The target is the NIF system FeS cluster assembly NifU C-terminal domain-containing protein from Nitrospirota.

Target (residues written without a prefix): MLPHVKMIYMEKPSAEQATEEKIREIIDSLQCVLTKHDSCAEFIEFKDNTAVIFCGGPCKNCDNRCIEEAIKGRFPDLEVIIS

Starting antibody Fv (heavy chain H: and light chain L:, each numbered sequentially): VH: QVQLVQSGAEVKKPGASVKVSCKASGYTSTKSLSHWVRQAPGQGLEWVGWIVFHIPTVFYAQKFRGRVTMTRDTSISTAYMELSRLRSDDTAVYYCARQDATLKYGSPAYWGRGTLVTVSS VL: QAVLTQPPSVSGAPGQRVTISCTGSSSNDGFRNFVHWYQQLPGTAPKLLIYGDDDRPSGVPDRFSGSKSGTSASLAITGLQAEDEADYYCQSRDFKRFEYVFGGGTQLTVL

Every structure and effect described here comes from computational prediction, not measurement.

Q: Trial 1 is L:N33D+L:F98M. L:N33 (CDR-L1) grazes C55, G56 and G57, while L:F98 (CDR-L3) rests on E42, I44 and F54. With only these differences, would binding remain the same?

A: No, it is predicted to increase, making this the incumbent, or best design so far. L:D33 hydrogen-bonds to the G57 backbone, L:M98 retains E42 and F54, and L:R93 gains a hydrogen bond to the C55 backbone. Either mutation could be responsible.

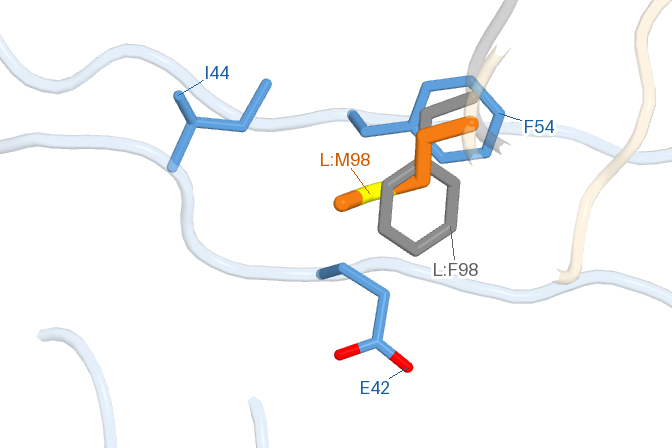
L:F98M is shown with the old side chain gray, the new one orange, and target E42, I44 and F54 blue. Each close-up shows one of several predicted models, with close polar atoms joined by dashes; a bond that most other predictions lack is treated as absent in the text.

Q: Trial 2 is H:H54K+H:I55V in CDR-H2, where the old residues touch I81 and T50, respectively. Does the binder become less sticky?

A: No, it is modelled as stickier, and both mutations carry forward. H:K54 contacts T50 and I81 and forms a salt bridge with E79, while H:V55 meets K47 and T50. The new charge pair plausibly helps.

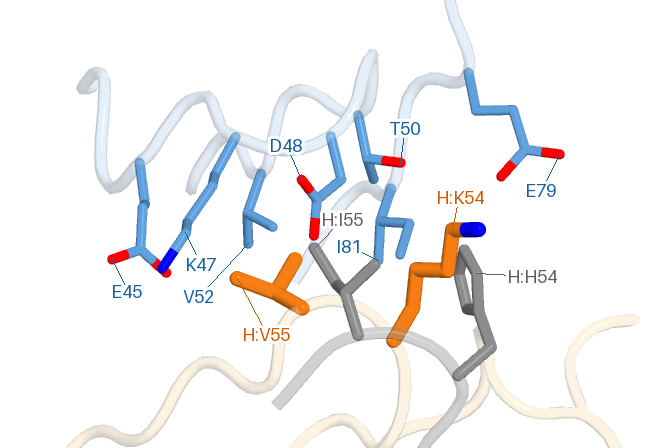
H:H54K+H:I55V appears with target K47, T50, E79 and I81.

Q: Trial 3, in CDR-L1, replaces L:F31, which has no stable contact, and L:D33, which bonds to the G57 backbone. Briefly: L:F31I+L:D33I and binding?

A: Essentially no predicted effect, so the incumbent stays. L:I31 reaches S39, C40 and G56, but L:I33 disengages and K60 loses some light-chain contacts. Gains and losses may cancel.

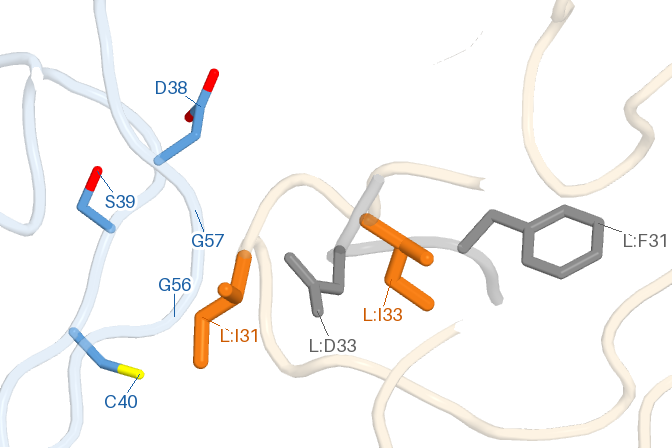
L:F31I+L:D33I is shown near target S39, C40, G56 and G57, with the old binder laid onto the new pose.

Q: In trial 4, H:L33 (CDR-H1) starts against S83, and L:M98 against E42 and F54. L:R93 (CDR-L3) lies on F54 and hydrogen-bonds to the C55 and S83 backbones. Good or bad for binding: H:L33V+L:R93M+L:M98Y?

A: Very bad, by prediction, and the incumbent stands. No reliable pose emerges. Methionine cannot supply arginine's hydrogen bonds, a possible cause that this triple mutation does not isolate.

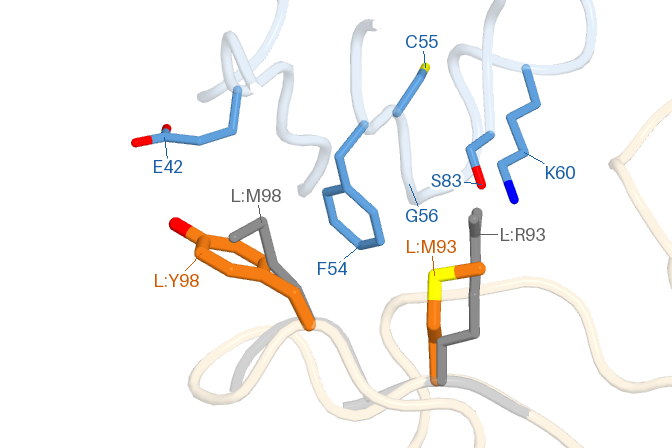
L:R93M+L:M98Y appears with target E42, F54, C55 and S83.

Q: Trial 5 is H:W50F+L:D54Q. H:W50 (CDR-H2) touches I44 and S83, and L:D54 (CDR-L2) forms a salt bridge with K60. Would binding suffer?

A: Yes, predicted binding suffers badly, and neither mutation is kept. H:F50 retains only S83, and L:Q54 gives up the bridge. A smaller ring, the lost charge or both may be to blame.

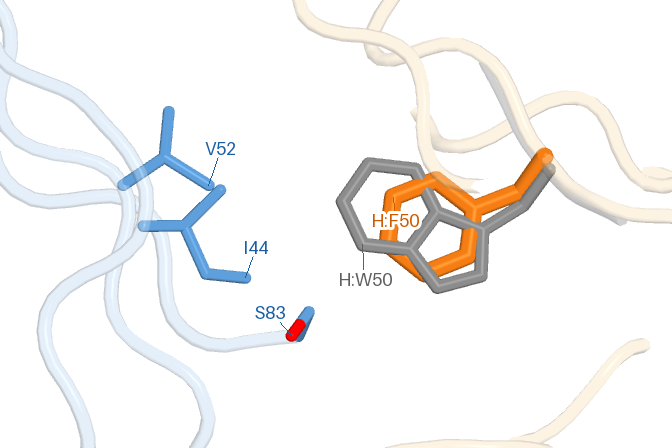
H:W50F is drawn beside target I44, V52 and S83.

Q: Trial 6 is H:K54N+H:T57N+L:R93W. H:K54 pairs with E79, H:T57 (CDR-H2) hydrogen-bonds to E45, and L:R93 holds F54, C55 and S83. Would binding remain the same?

A: No, it is predicted to fall sharply, so the incumbent remains. The variant cannot be placed with confidence. Disturbing several polar anchors while inserting a bulky indole probably asks too much of this interface.

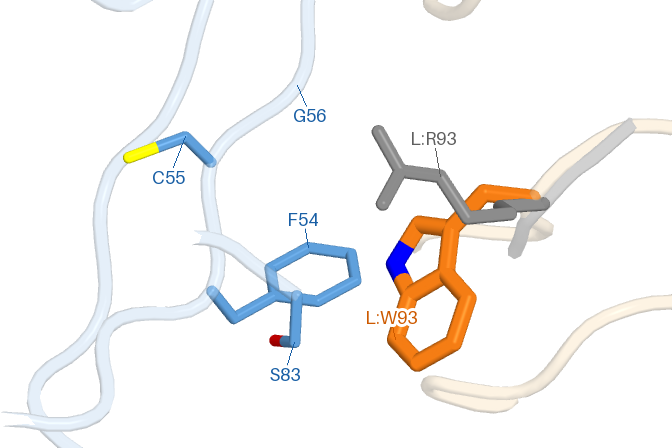
L:R93W is shown near target F54, C55 and S83, with the variant laid onto the earlier design's pose.

Q: Trial 7 is H:V55N+L:F95T. H:V55 touches K47 and T50, while L:F95 (CDR-L3) covers C40, F54, G56 and G57. Does the binder become less sticky?

A: No, it is modelled as about equally sticky, leaving the incumbent in place. H:N55 keeps T50 and hydrogen-bonds to the K47 backbone. This may offset the shorter reach of L:T95, which retains only C40 and F54.

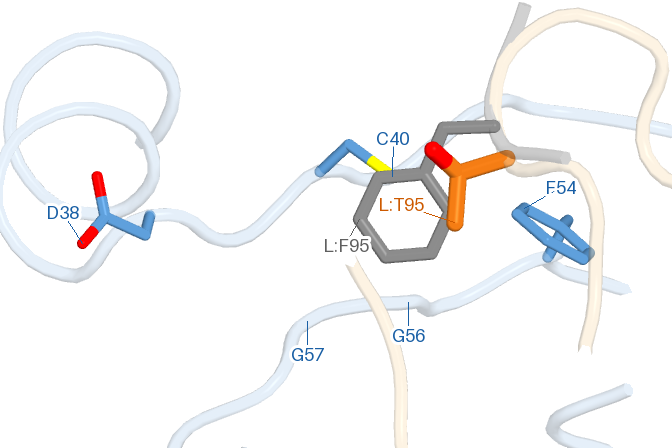
L:F95T appears with target C40, F54, G56 and G57.

Q: Trial 8 replaces L:F34 (CDR-L1), lying along G57 through K60, and L:M98, on E42 and F54. Briefly: L:F34P+L:M98K and binding?

A: Little computed effect, and the incumbent holds. L:P34 touches only P58, and K60 loses its bonds to L:G52 and L:D54. L:K98 perhaps compensates by lying against I44 and F54 while pairing its charge with E42.

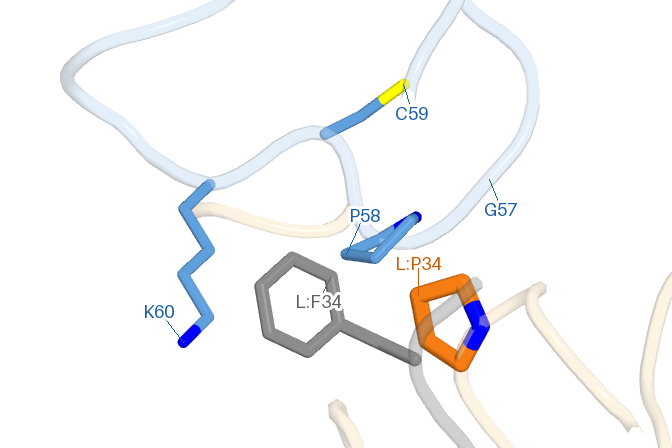
L:F34P is drawn beside target G57, P58, C59 and K60.

Q: Trial 9 alters L:R32 (CDR-L1), which brushes D38, G57 and P58, and L:F95, which covers C40, F54, G56 and G57. Good or bad for binding: L:R32W+L:F95E?

A: Very bad in the prediction, so both are dropped. There is no dependable pose to inspect. A carboxylate would likely be costly against nonpolar C40 and F54, though the tryptophan could also interfere.

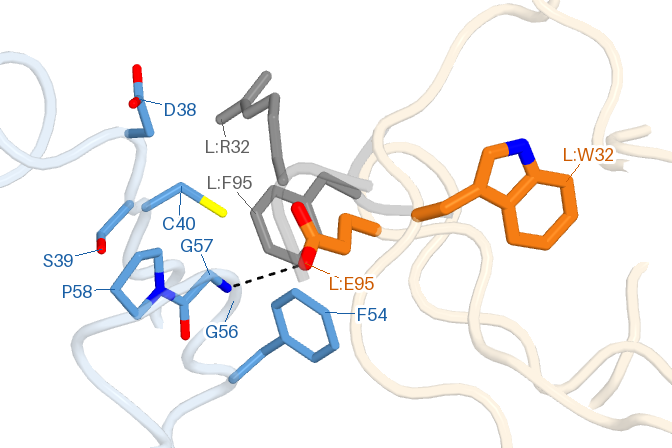
L:R32W+L:F95E appears with target D38, C40, F54 and P58.

Q: Trial 10 is H:L33M+H:K54D+L:R93D. H:L33 touches S83, H:K54 pairs with E79, and L:R93 holds F54, C55 and S83. Would binding suffer?

A: Yes, it is expected to suffer severely, and the incumbent stays. No trustworthy pose results. The charge reversals are plausible causes: aspartate could repel E79 and cannot donate arginine's hydrogen bonds.

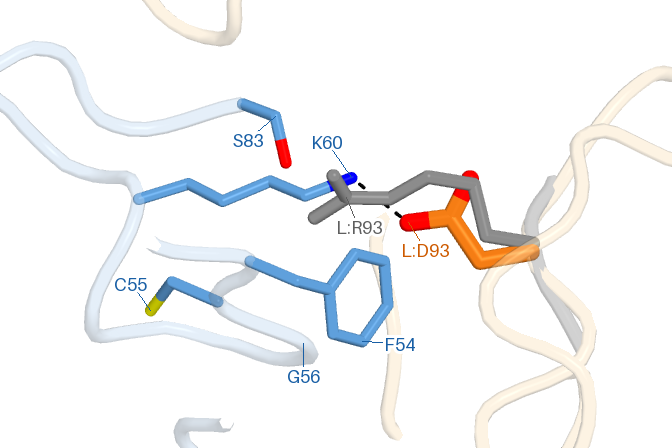
L:R93D is shown with target F54, C55 and S83.

Q: Trial 11 is H:V55L+L:D54L. H:V55 rests on K47 and T50, and L:D54 pairs with K60. With only these differences, would binding remain the same?

A: Yes, predicted binding is about the same, and the incumbent is retained. H:L55 additionally reaches E45 and V52, while L:L54 loses the salt bridge. Either the added packing compensates or that bridge is dispensable, which would implicate H:W50F in trial 5.

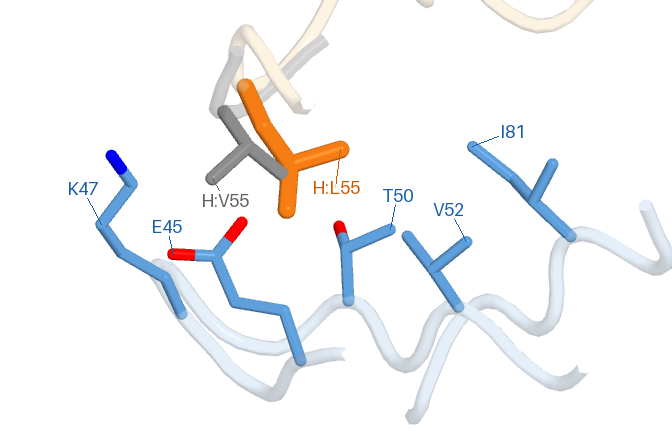
H:V55L appears with target E45, K47, T50 and V52.

Q: Trial 12 is H:L33H+L:R32F+L:M98L. H:L33 contacts S83, L:R32 skims D38, G57 and P58, and L:M98 meets E42 and F54. Does the binder become less sticky?

A: Yes, it is modelled as less sticky and is set aside. H:H33 hydrogen-bonds to S83, L:L98 keeps the same partners, and L:F32 has no lasting contact. Elsewhere, H:W50 loses S83, H:Y105 (CDR-H3) loses K60 and L:F34 loses C59, so the cost may be indirect.

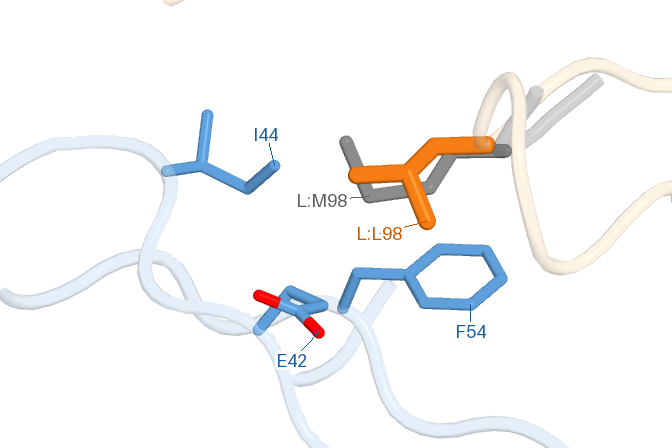
L:M98L is drawn beside target E42, I44 and F54.

Q: Trial 13 replaces H:T30 (CDR-H1), which has no stable contact, and L:F95, on C40, F54, G56 and G57. Briefly: H:T30S+L:F95H and binding?

A: The pair improves predicted binding and joins the incumbent. H:S30 remains unengaged, L:H95 keeps C40, F54 and G56, and H:K54 adds packing against E79. These small shifts do not clearly explain the gain.

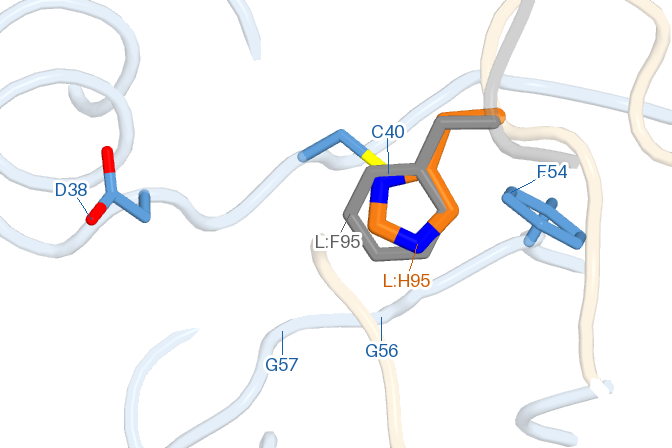
L:F95H appears with target C40, F54, G56 and G57.

Q: Entering trial 14, H:K31 (CDR-H1) forms a salt bridge with E79 and touches I81, while L:D33 now only grazes G56, G57 and P58. Good or bad for binding: H:K31V+L:D33P?

A: Very bad, as computed, and neither is kept. H:V31 disengages, L:P33 meets G56, L:H95 loses F54, and L:D55 loses its bridge to K60. Removing the lysine's charge may hurt, and proline may distort CDR-L1.

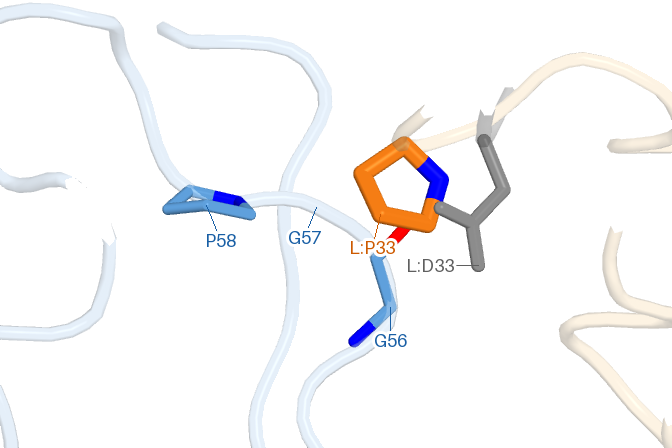
L:D33P is shown beside target G56, G57 and P58.

Q: Trial 15 is H:P56G+L:D55E+L:H95L. H:P56 (CDR-H2) brushes E45, L:D55 (CDR-L2) pairs with K60, and L:H95 sits on C40, F54 and G56. Would binding suffer?

A: No, it is predicted to improve, giving a new incumbent. L:E55 and L:L95 keep their predecessors' partners, and H:G56 grazes K47. Backbone hydrogen bonds link H:V55 to K47 and L:D33 to G57. Glycine may let CDR-H2 settle, and leucine may suit its nonpolar patch, but neither effect is isolated.

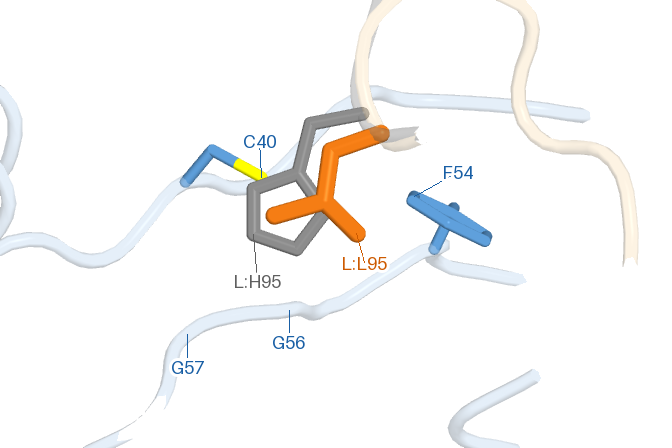
L:H95L appears with target C40, F54 and G56.

Q: Trial 16 is H:S32D+L:M98F. H:S32 (CDR-H1) has no persistent contact, while L:M98 now touches E42, I44 and F54. Would binding remain the same?

A: No, it is predicted to decrease, so the incumbent stands. H:D32 stays unengaged, and L:F98 misses I44. A rigid ring may fit less well than a flexible chain, consistent with trial 1, although the added negative charge could also matter.

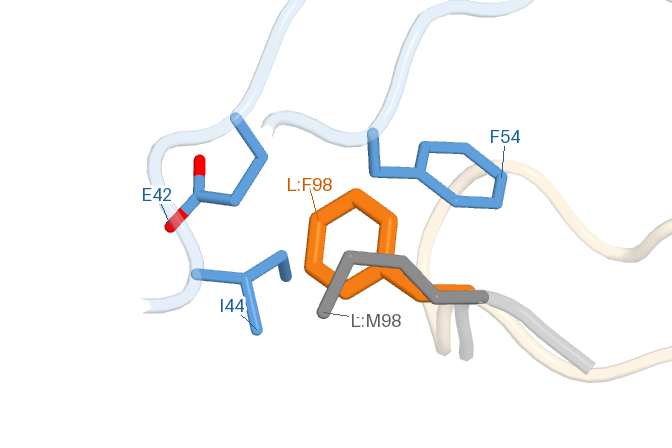
L:M98F is drawn with target E42, I44 and F54.

Q: Trial 17 is L:R32G+L:M98P. L:R32 skims G57 and P58, and L:M98 spans E42, I44 and F54. Does the binder become less sticky?

A: Yes, it is modelled as far less sticky and is discarded. L:G32 brushes G56 and G57, L:P98 retains only F54, and K60 loses its bonds to L:G52 and L:E55. Proline probably lacks the necessary reach, and either mutation could reshape its loop.

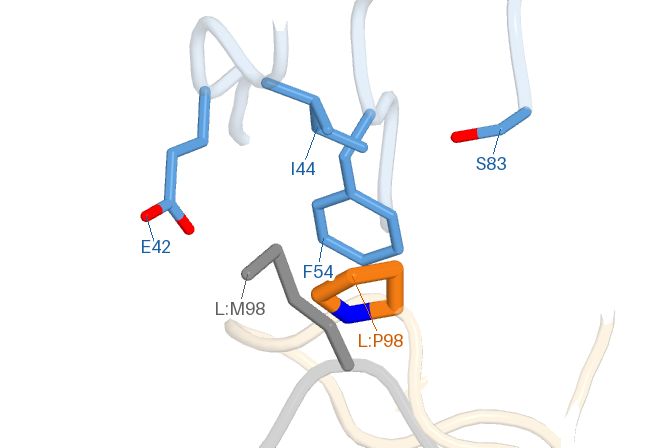
L:M98P appears with target E42, I44, F54 and S83.

The best design comes from trial 15 and carries H:T30S+H:H54K+H:I55V+H:P56G+L:N33D+L:D55E+L:F95L+L:F98M. Its interface is confidently modelled, and it is predicted to bind far better than the start.

Final design: VH: QVQLVQSGAEVKKPGASVKVSCKASGYTSSKSLSHWVRQAPGQGLEWVGWIVFKVGTVFYAQKFRGRVTMTRDTSISTAYMELSRLRSDDTAVYYCARQDATLKYGSPAYWGRGTLVTVSS VL: QAVLTQPPSVSGAPGQRVTISCTGSSSNDGFRDFVHWYQQLPGTAPKLLIYGDDERPSGVPDRFSGSKSGTSASLAITGLQAEDEADYYCQSRDLKRMEYVFGGGTQLTVL

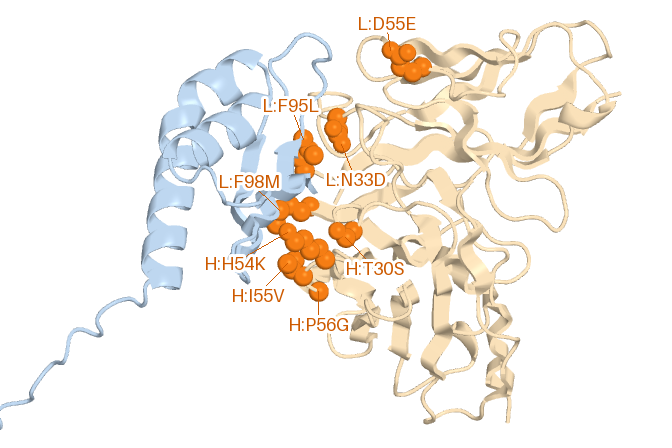
The final complex shows the target in pale blue and the binder in pale orange, with side chains that differ from the start as orange spheres.

The predictions favor complementary charges around a nonpolar patch, though mutations always came in groups, so individual roles are inferred. Lysines at H:31 and H:54 meet E79, while acids at L:54 and L:55 meet K60, the L:54 bridge appearing negotiable. Around F54, the favored residues are arginine at L:93 for hydrogen bonds to the target backbone, an uncharged side chain such as leucine at L:95, and a long, flexible one such as methionine at L:98. H:W50 on S83, H:T57 on E45 and L:D33 on G57 support this arrangement, and H:55 accepts varied side chains. The predictions disfavor combinations that replace L:R93, remove either lysine facing E79, shrink H:W50, put an acid at L:95, or introduce proline at L:33 or L:98.